# Editing a helical minibinder against the G domain of Obg

The starting design is a 69-residue minibinder that lays two helices against the OBG-type G domain of the GTPase Obg from Dictyoglomus thermophilum.

Target sequence: ADVGLVGLPNAGKSTLLSKISNANPEIAPYPFTTKTPNLGVVEREDITFTVADIPGLIEGAHENKGMGDEFLRHIERTLVLVFVIDAADLVTPPQKAYEILKKELYLYSPKLLEKPRIIAINKIDLPEAQERLPEIEKWLKNEGVPYVFISAKEGINIDKLLELMEKYVR

Starting design: QEERERLRARLMEIFIEYIEILEEFYEIKKEFKENPSEELRRILEEMIAEIEWLIDEIDRAYEKLMEAQ

The binder's first helix runs from target Leu107, past Ile100, to the loop holding target Pro9 and Asn10. Its second helix lies along target Val91, Lys96, Lys103 and Tyr106. All structures and outcomes here are computed predictions, untested by experiment. Each trial edits the binder and is compared with the parent, the best design so far.

Trial 1. Phe15Glu + Ile16Tyr scores far below the parent. In the first helix, Phe15 lay against target Ile58, Ile100, Lys103, Glu104 and Leu107, and Ile16 against target Ile58. The variant has no reliable docked position. Putting a charge on this largely hydrophobic patch is a plausible cause, though the edits are not separated.

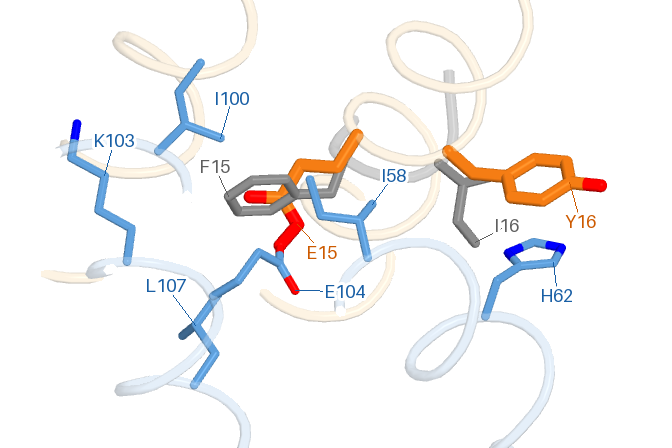
Phe15Glu + Ile16Tyr near target Ile58, Ile100, Lys103, Glu104 and Leu107, with old side chains gray, new ones orange and target residues blue. Only one of the repeated predictions is pictured each time, with dashes for its possible hydrogen bonds; the discussion ignores those that don't recur across predictions.

Trial 2. Leu11Val scores level with the parent, which is kept. The shorter first-helix side chain still reaches target Leu107, apparently enough for this position, although binder Leu65 loses contact with target Tyr106.

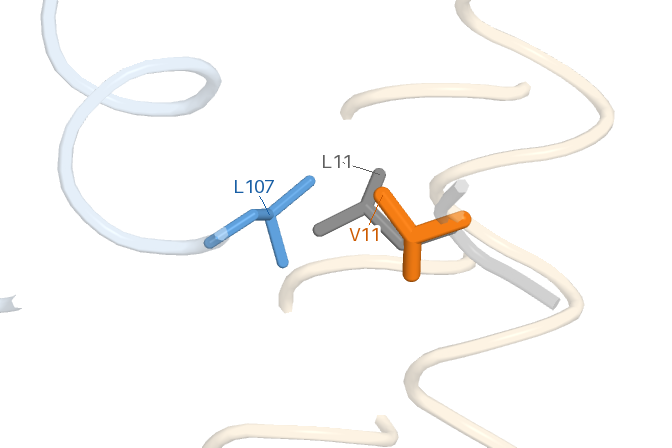
Leu11Val beside target Leu107.

Trial 3. Arg8Val is expected to be a weaker binder. Arginine, early in the first helix, donates a hydrogen bond to the backbone of target Leu107. Valine has no side-chain donor and only grazes that residue, which probably explains the loss.

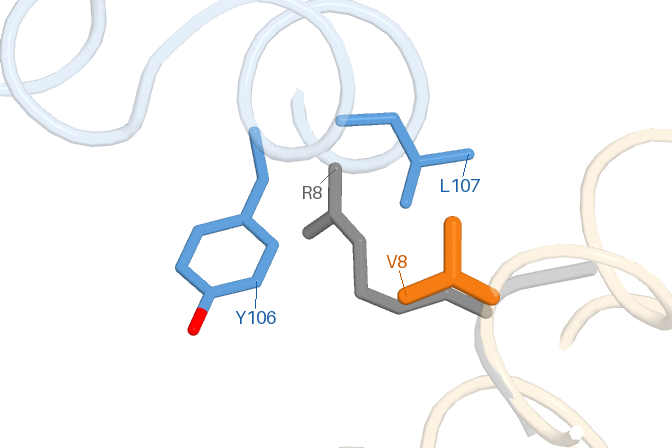
Arg8Val with target Tyr106 and Leu107.

Trial 4. Tyr62Phe + Met66Phe is less likely to bind, by the model. On the second helix, Phe62 keeps the tyrosine's contacts with target Lys103 and Tyr106. Phe66, however, hardly reaches target Tyr106, where the flexible methionine rested, and binder Leu65 also loses that ring. Poorer packing there may be the cost.

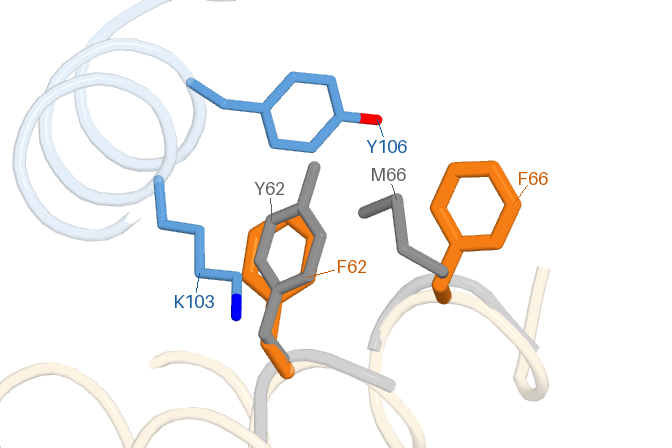
Tyr62Phe + Met66Phe with target Lys103 and Tyr106.

Trial 5. Ile55Tyr makes no clear difference to the prediction and is not kept. Like isoleucine, this second-helix tyrosine lies against target Lys96 and Ile100. Binder Ile58 gains a contact with target Ile100, without evident benefit.

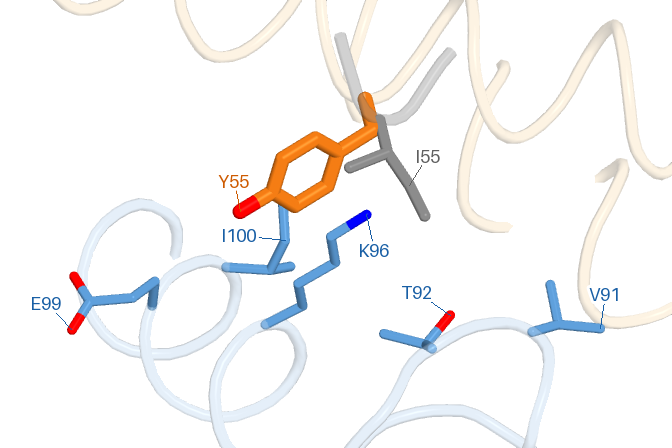
Ile55Tyr with target Val91, Thr92, Lys96 and Ile100.

Trial 6. Glu23Ala + Leu65Glu scores below the parent. Ala23 still meets target Pro9, as glutamate did, whereas Glu65 gives up the leucine's contact with target Tyr106. That contact vanished harmlessly in trial 2, so the new charge or the change at position 23 may matter more.

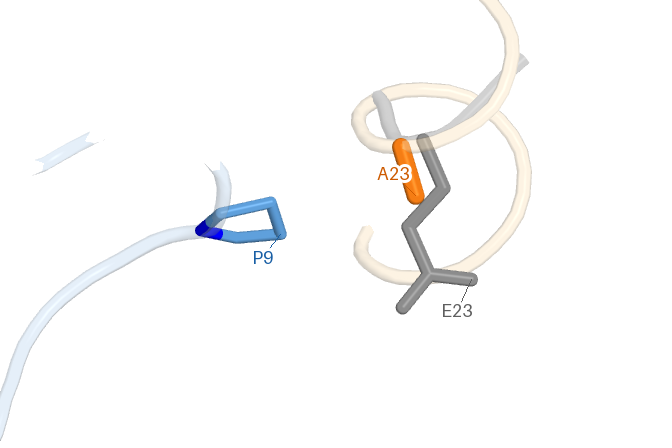
Glu23Ala beside target Pro9.

Trial 7. Leu22Gln + Asp59Ser is expected to be a much weaker binder. Position 22 trades hydrophobic packing on target Pro9 for a hydrogen bond to target Thr92. Position 59 forfeits salt bridges to target Lys96 and Lys103, and binder Tyr26 loses its hydrogen bond to target Asp89. Both helices lose contacts, so either edit could be responsible.

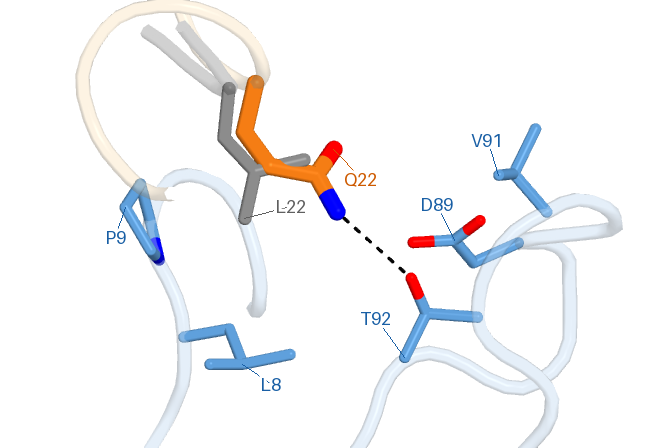
Leu22Gln with target Leu8, Pro9, Asp89, Val91 and Thr92.

Trial 8. Tyr26His scores above the parent and is carried forward. Late in the first helix, tyrosine rested on target Asn10 and hydrogen-bonded to target Asp89. Histidine instead lies against target Pro9 and Asn10, hydrogen-bonding to Asn10 and to the Pro9 backbone. A smaller ring that can both donate and accept hydrogen bonds seems to suit this loop. Binder Leu65 meanwhile drops away from target Tyr106.

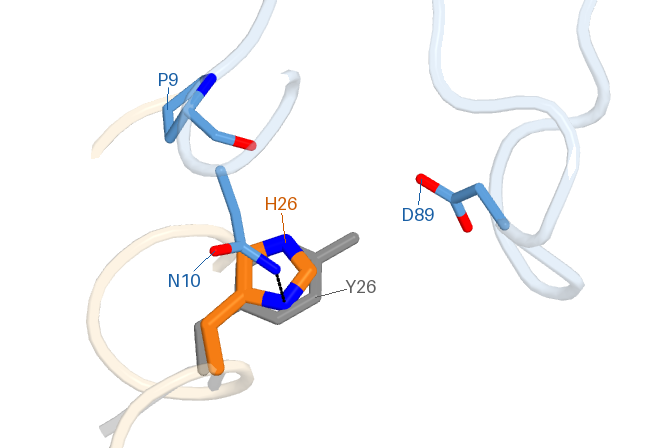
Tyr26His with target Pro9, Asn10 and Asp89.

Trial 9. Met12Arg + Tyr62Phe is expected to be a stronger binder and becomes the parent. In the first helix, Arg12 keeps the methionine's contact with target Ile58 but not with target Leu107. Phe62 meets target Lys103 and Tyr106 as tyrosine did. These contacts do not explain the gain, and neither edit is tested alone.

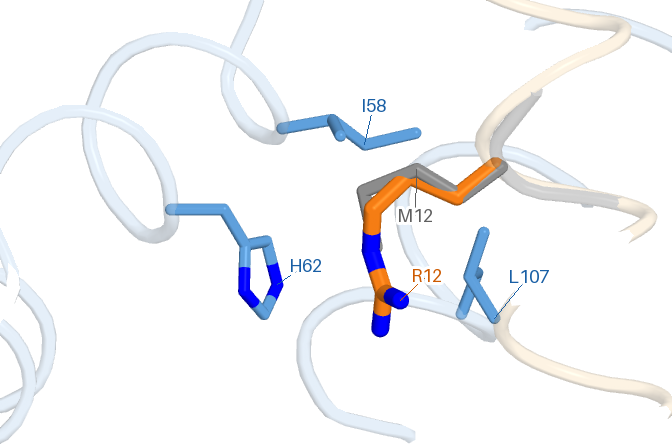
Met12Arg with target Ile58, His62 and Leu107.

Trial 10. Ile21Thr scores about the same as the parent and is set aside. Neither side chain makes lasting contact with the target from this first-helix position. Binder His26 loses its packing and backbone hydrogen bond at target Pro9, which suggests that these are dispensable.

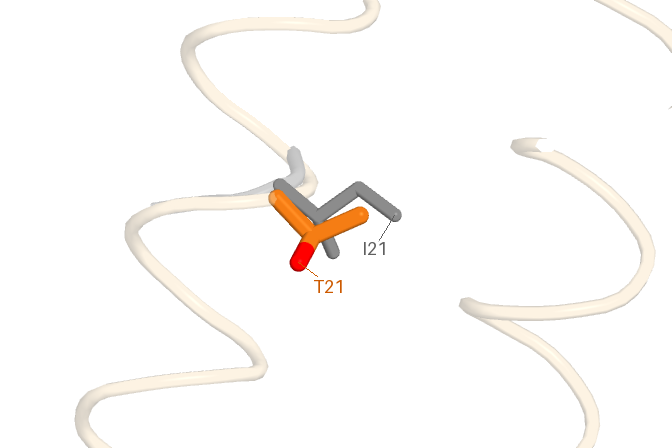
Ile21Thr, with no target residue near enough to draw.

Trial 11. Glu20Leu leaves the prediction essentially unchanged, and the parent stands. The neighbouring position also lacks a stable target contact, whether charged or hydrophobic. Binder Ile19 picks up target Ile58, while binder His26 loses its hydrogen bond to the backbone of target Pro9.

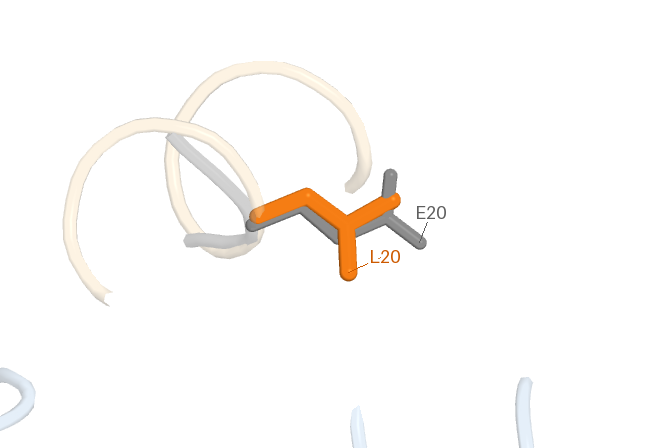
Glu20Leu, with no target residue close enough to show.

Trial 12. Ile19Arg is more likely to bind, by the model, and is carried forward. From the middle of the first helix, isoleucine touched only target Pro9. Arginine lies along target Pro9 and Pro55, hydrogen-bonds to the backbone of target Gly7 and forms a salt bridge with target Glu104. Its long stem and charged tip appear to serve both the nonpolar and polar parts of this site. Binder Arg12 also gains contact with target Leu107.

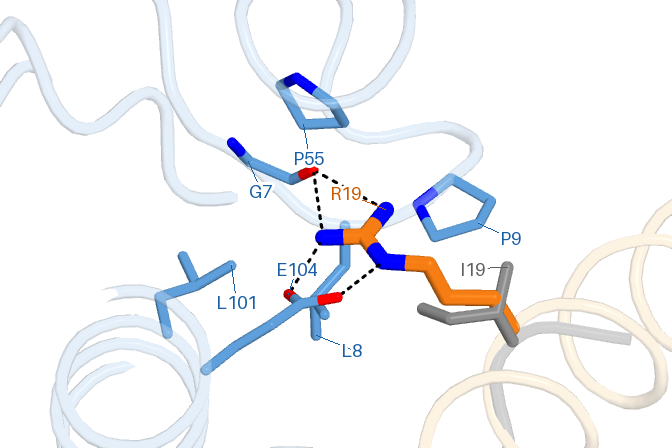
Ile19Arg with target Gly7, Pro9, Pro55 and Glu104.

Trial 13. Ile55Phe scores below the parent. The ring keeps the isoleucine's contacts with target Lys96 and Ile100, but binder Asp59 loses its salt bridge to target Lys96, and binder Tyr18 leaves target Leu8. These indirect losses may be the cause. Size alone is a poor explanation, since tyrosine was tolerated in an earlier parent.

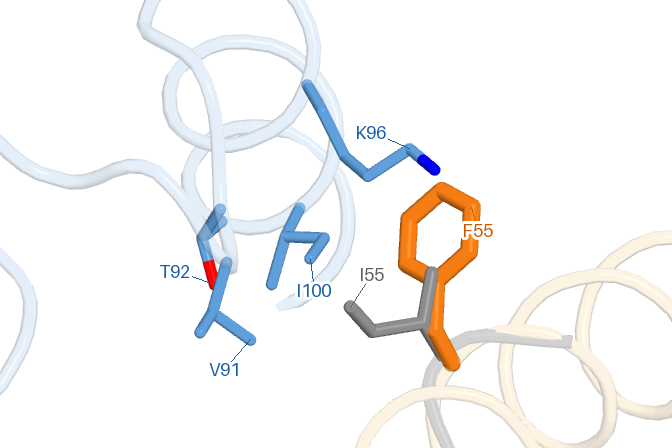
Ile55Phe with target Val91, Thr92, Lys96 and Ile100.

Trial 14. Glu23Arg scores on a par with the parent and is not retained. Arginine preserves the contact with target Pro9 and adds a salt bridge to target Glu59. This ion pair may be too exposed to water to contribute much.

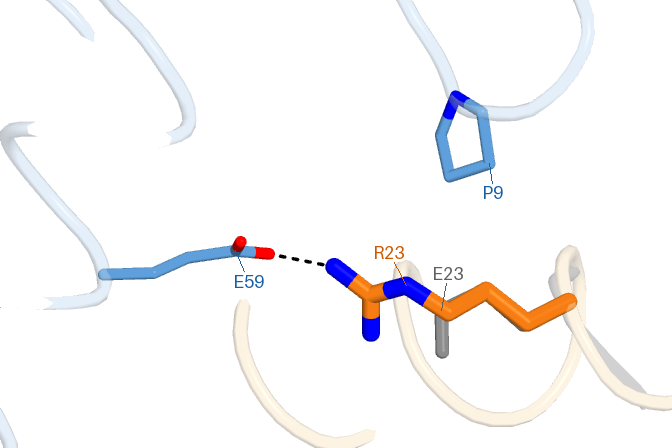
Glu23Arg with target Pro9 and Glu59.

Trial 15. Ile58Phe is far less likely to bind, by the model. This second-helix isoleucine only brushed target Ile100 and Lys103, whereas phenylalanine presses on target Lys103 and Leu107. Binder Phe15 loses both of those residues and moves onto target Ile100, while binder Phe62 gains target Leu107 and binder Arg12 loses it. The new ring seems to crowd Phe15 out of a favorable position.

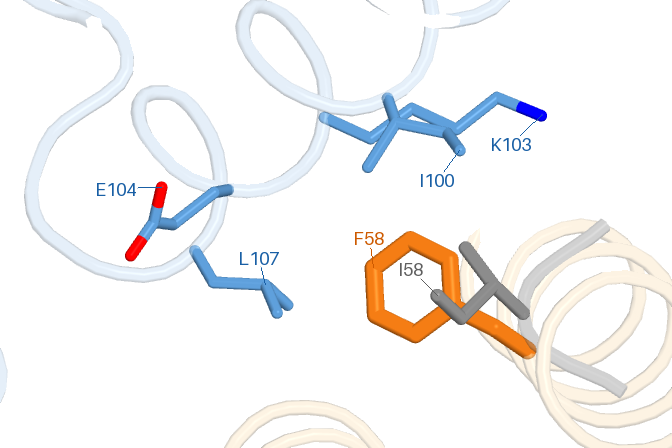
Binder Ile58Phe with target Ile100, Lys103, Glu104 and Leu107.

Trial 16. Phe15Ile + Arg19Gln is expected to be a weaker binder. Ile15 keeps target Glu104 but reaches neither target Lys103 nor Leu107. Gln19 still touches target Pro9, but loses target Gly7 and Pro55 and reduces the Glu104 salt bridge to a hydrogen bond. Binder Leu22 leaves target Pro9, and binder Arg12 gains target His62. Both shorter side chains may contribute to the decline.

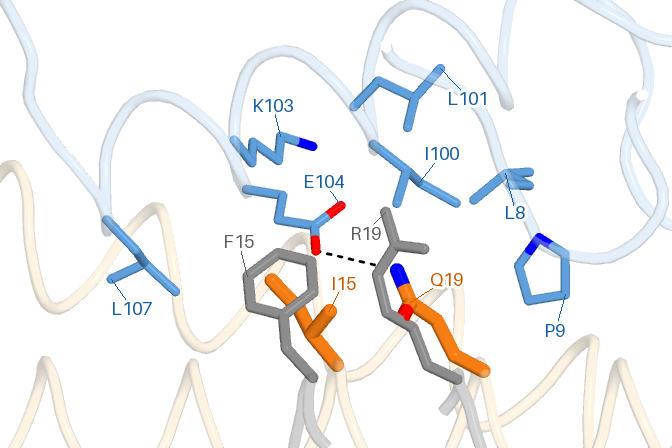
Phe15Ile + Arg19Gln with target Pro9, Lys103, Glu104 and Leu107.

Trial 17. Phe15Ser + Met66Phe scores far below the parent. Serine touches and hydrogen-bonds to target Glu104 but abandons target Lys103 and Leu107, and binder Arg19 gains target Leu8. Phe66 this time rests on target Tyr106, as methionine did. Losing the Phe15 ring is the likelier cause, in line with trials 1 and 16, though it is never replaced alone.

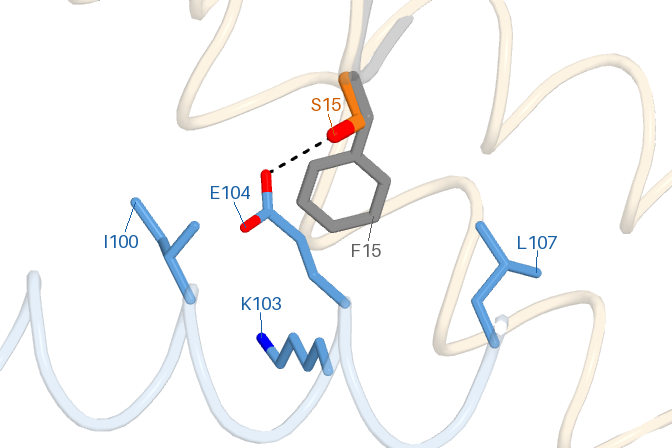
Phe15Ser with target Ile100, Lys103, Glu104 and Leu107.

Trial 18. Leu65Phe scores much like the parent, which stays. Near the end of the second helix, leucine had no persistent contact, while phenylalanine reaches target Tyr106 and Leu107. Binder Arg12 loses target Leu107, so one contact may simply replace another.

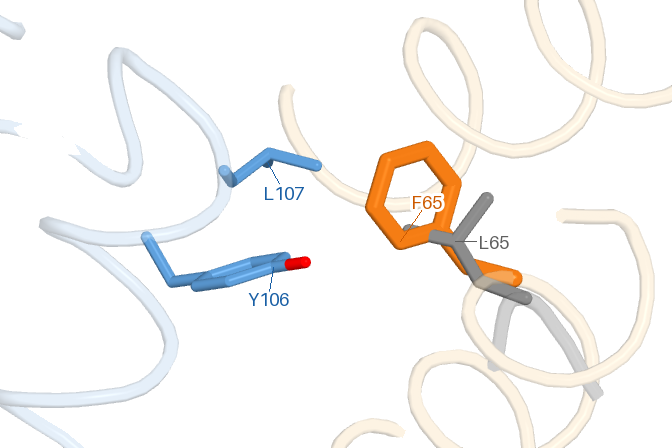
Leu65Phe with target Tyr106 and Leu107.

Trial 19. Ile55Ala is expected to bind about as well as the parent and is not adopted. Alanine scarcely reaches target Lys96 and Ile100, suggesting that the isoleucine's packing there adds little.

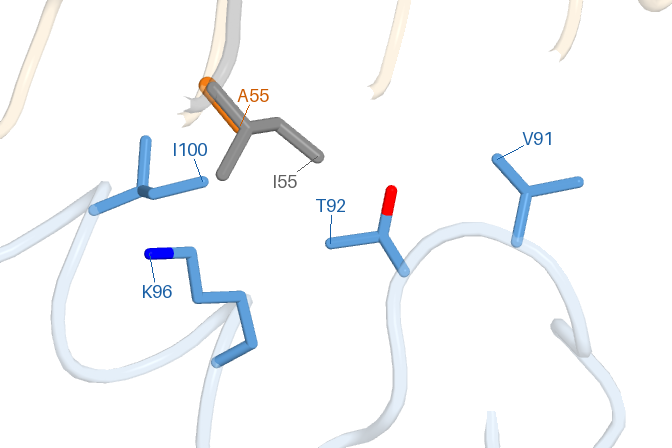
Ile55Ala with target Val91, Thr92, Lys96 and Ile100.

The best design overall comes from trial 12 and carries Met12Arg + Ile19Arg + Tyr26His + Tyr62Phe. It scores far above the starting design, and its interface is predicted with confidence.

Final design: QEERERLRARLREIFIEYREILEEFHEIKKEFKENPSEELRRILEEMIAEIEWLIDEIDRAFEKLMEAQ

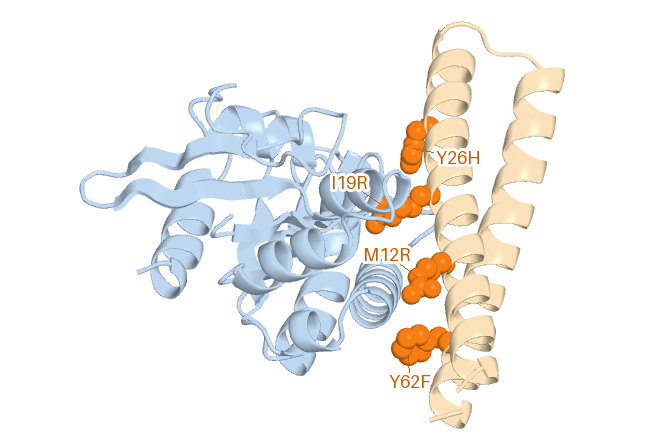
The final complex, with the target pale blue, the binder pale orange and side chains that differ from the start as orange spheres.

Against this target, the predictions favor a first helix that combines hydrophobic packing with well-placed polar groups. Binder position 19 suits arginine, bridging target Gly7 and Glu104. Position 26 suits histidine at target Asn10, and position 8 a long hydrogen-bond donor that reaches the backbone of target Leu107.

With less certainty, because the evidence comes from paired edits, they favor Phe15 against target Lys103, Glu104 and Leu107, Leu22 on target Pro9, and Asp59 between target Lys96 and Lys103. Binder Arg12 and Phe62 are favored as a pair, with methionine kept at position 66 beside target Tyr106.

The changes to avoid are small or polar replacements for binder Phe15, phenylalanine at binder positions 55 or 58, and shortening Arg8 or Arg19. Positions 11, 20 and 21 tolerate the edits tried, while extra contacts from positions 23 and 65 bring no predicted gain.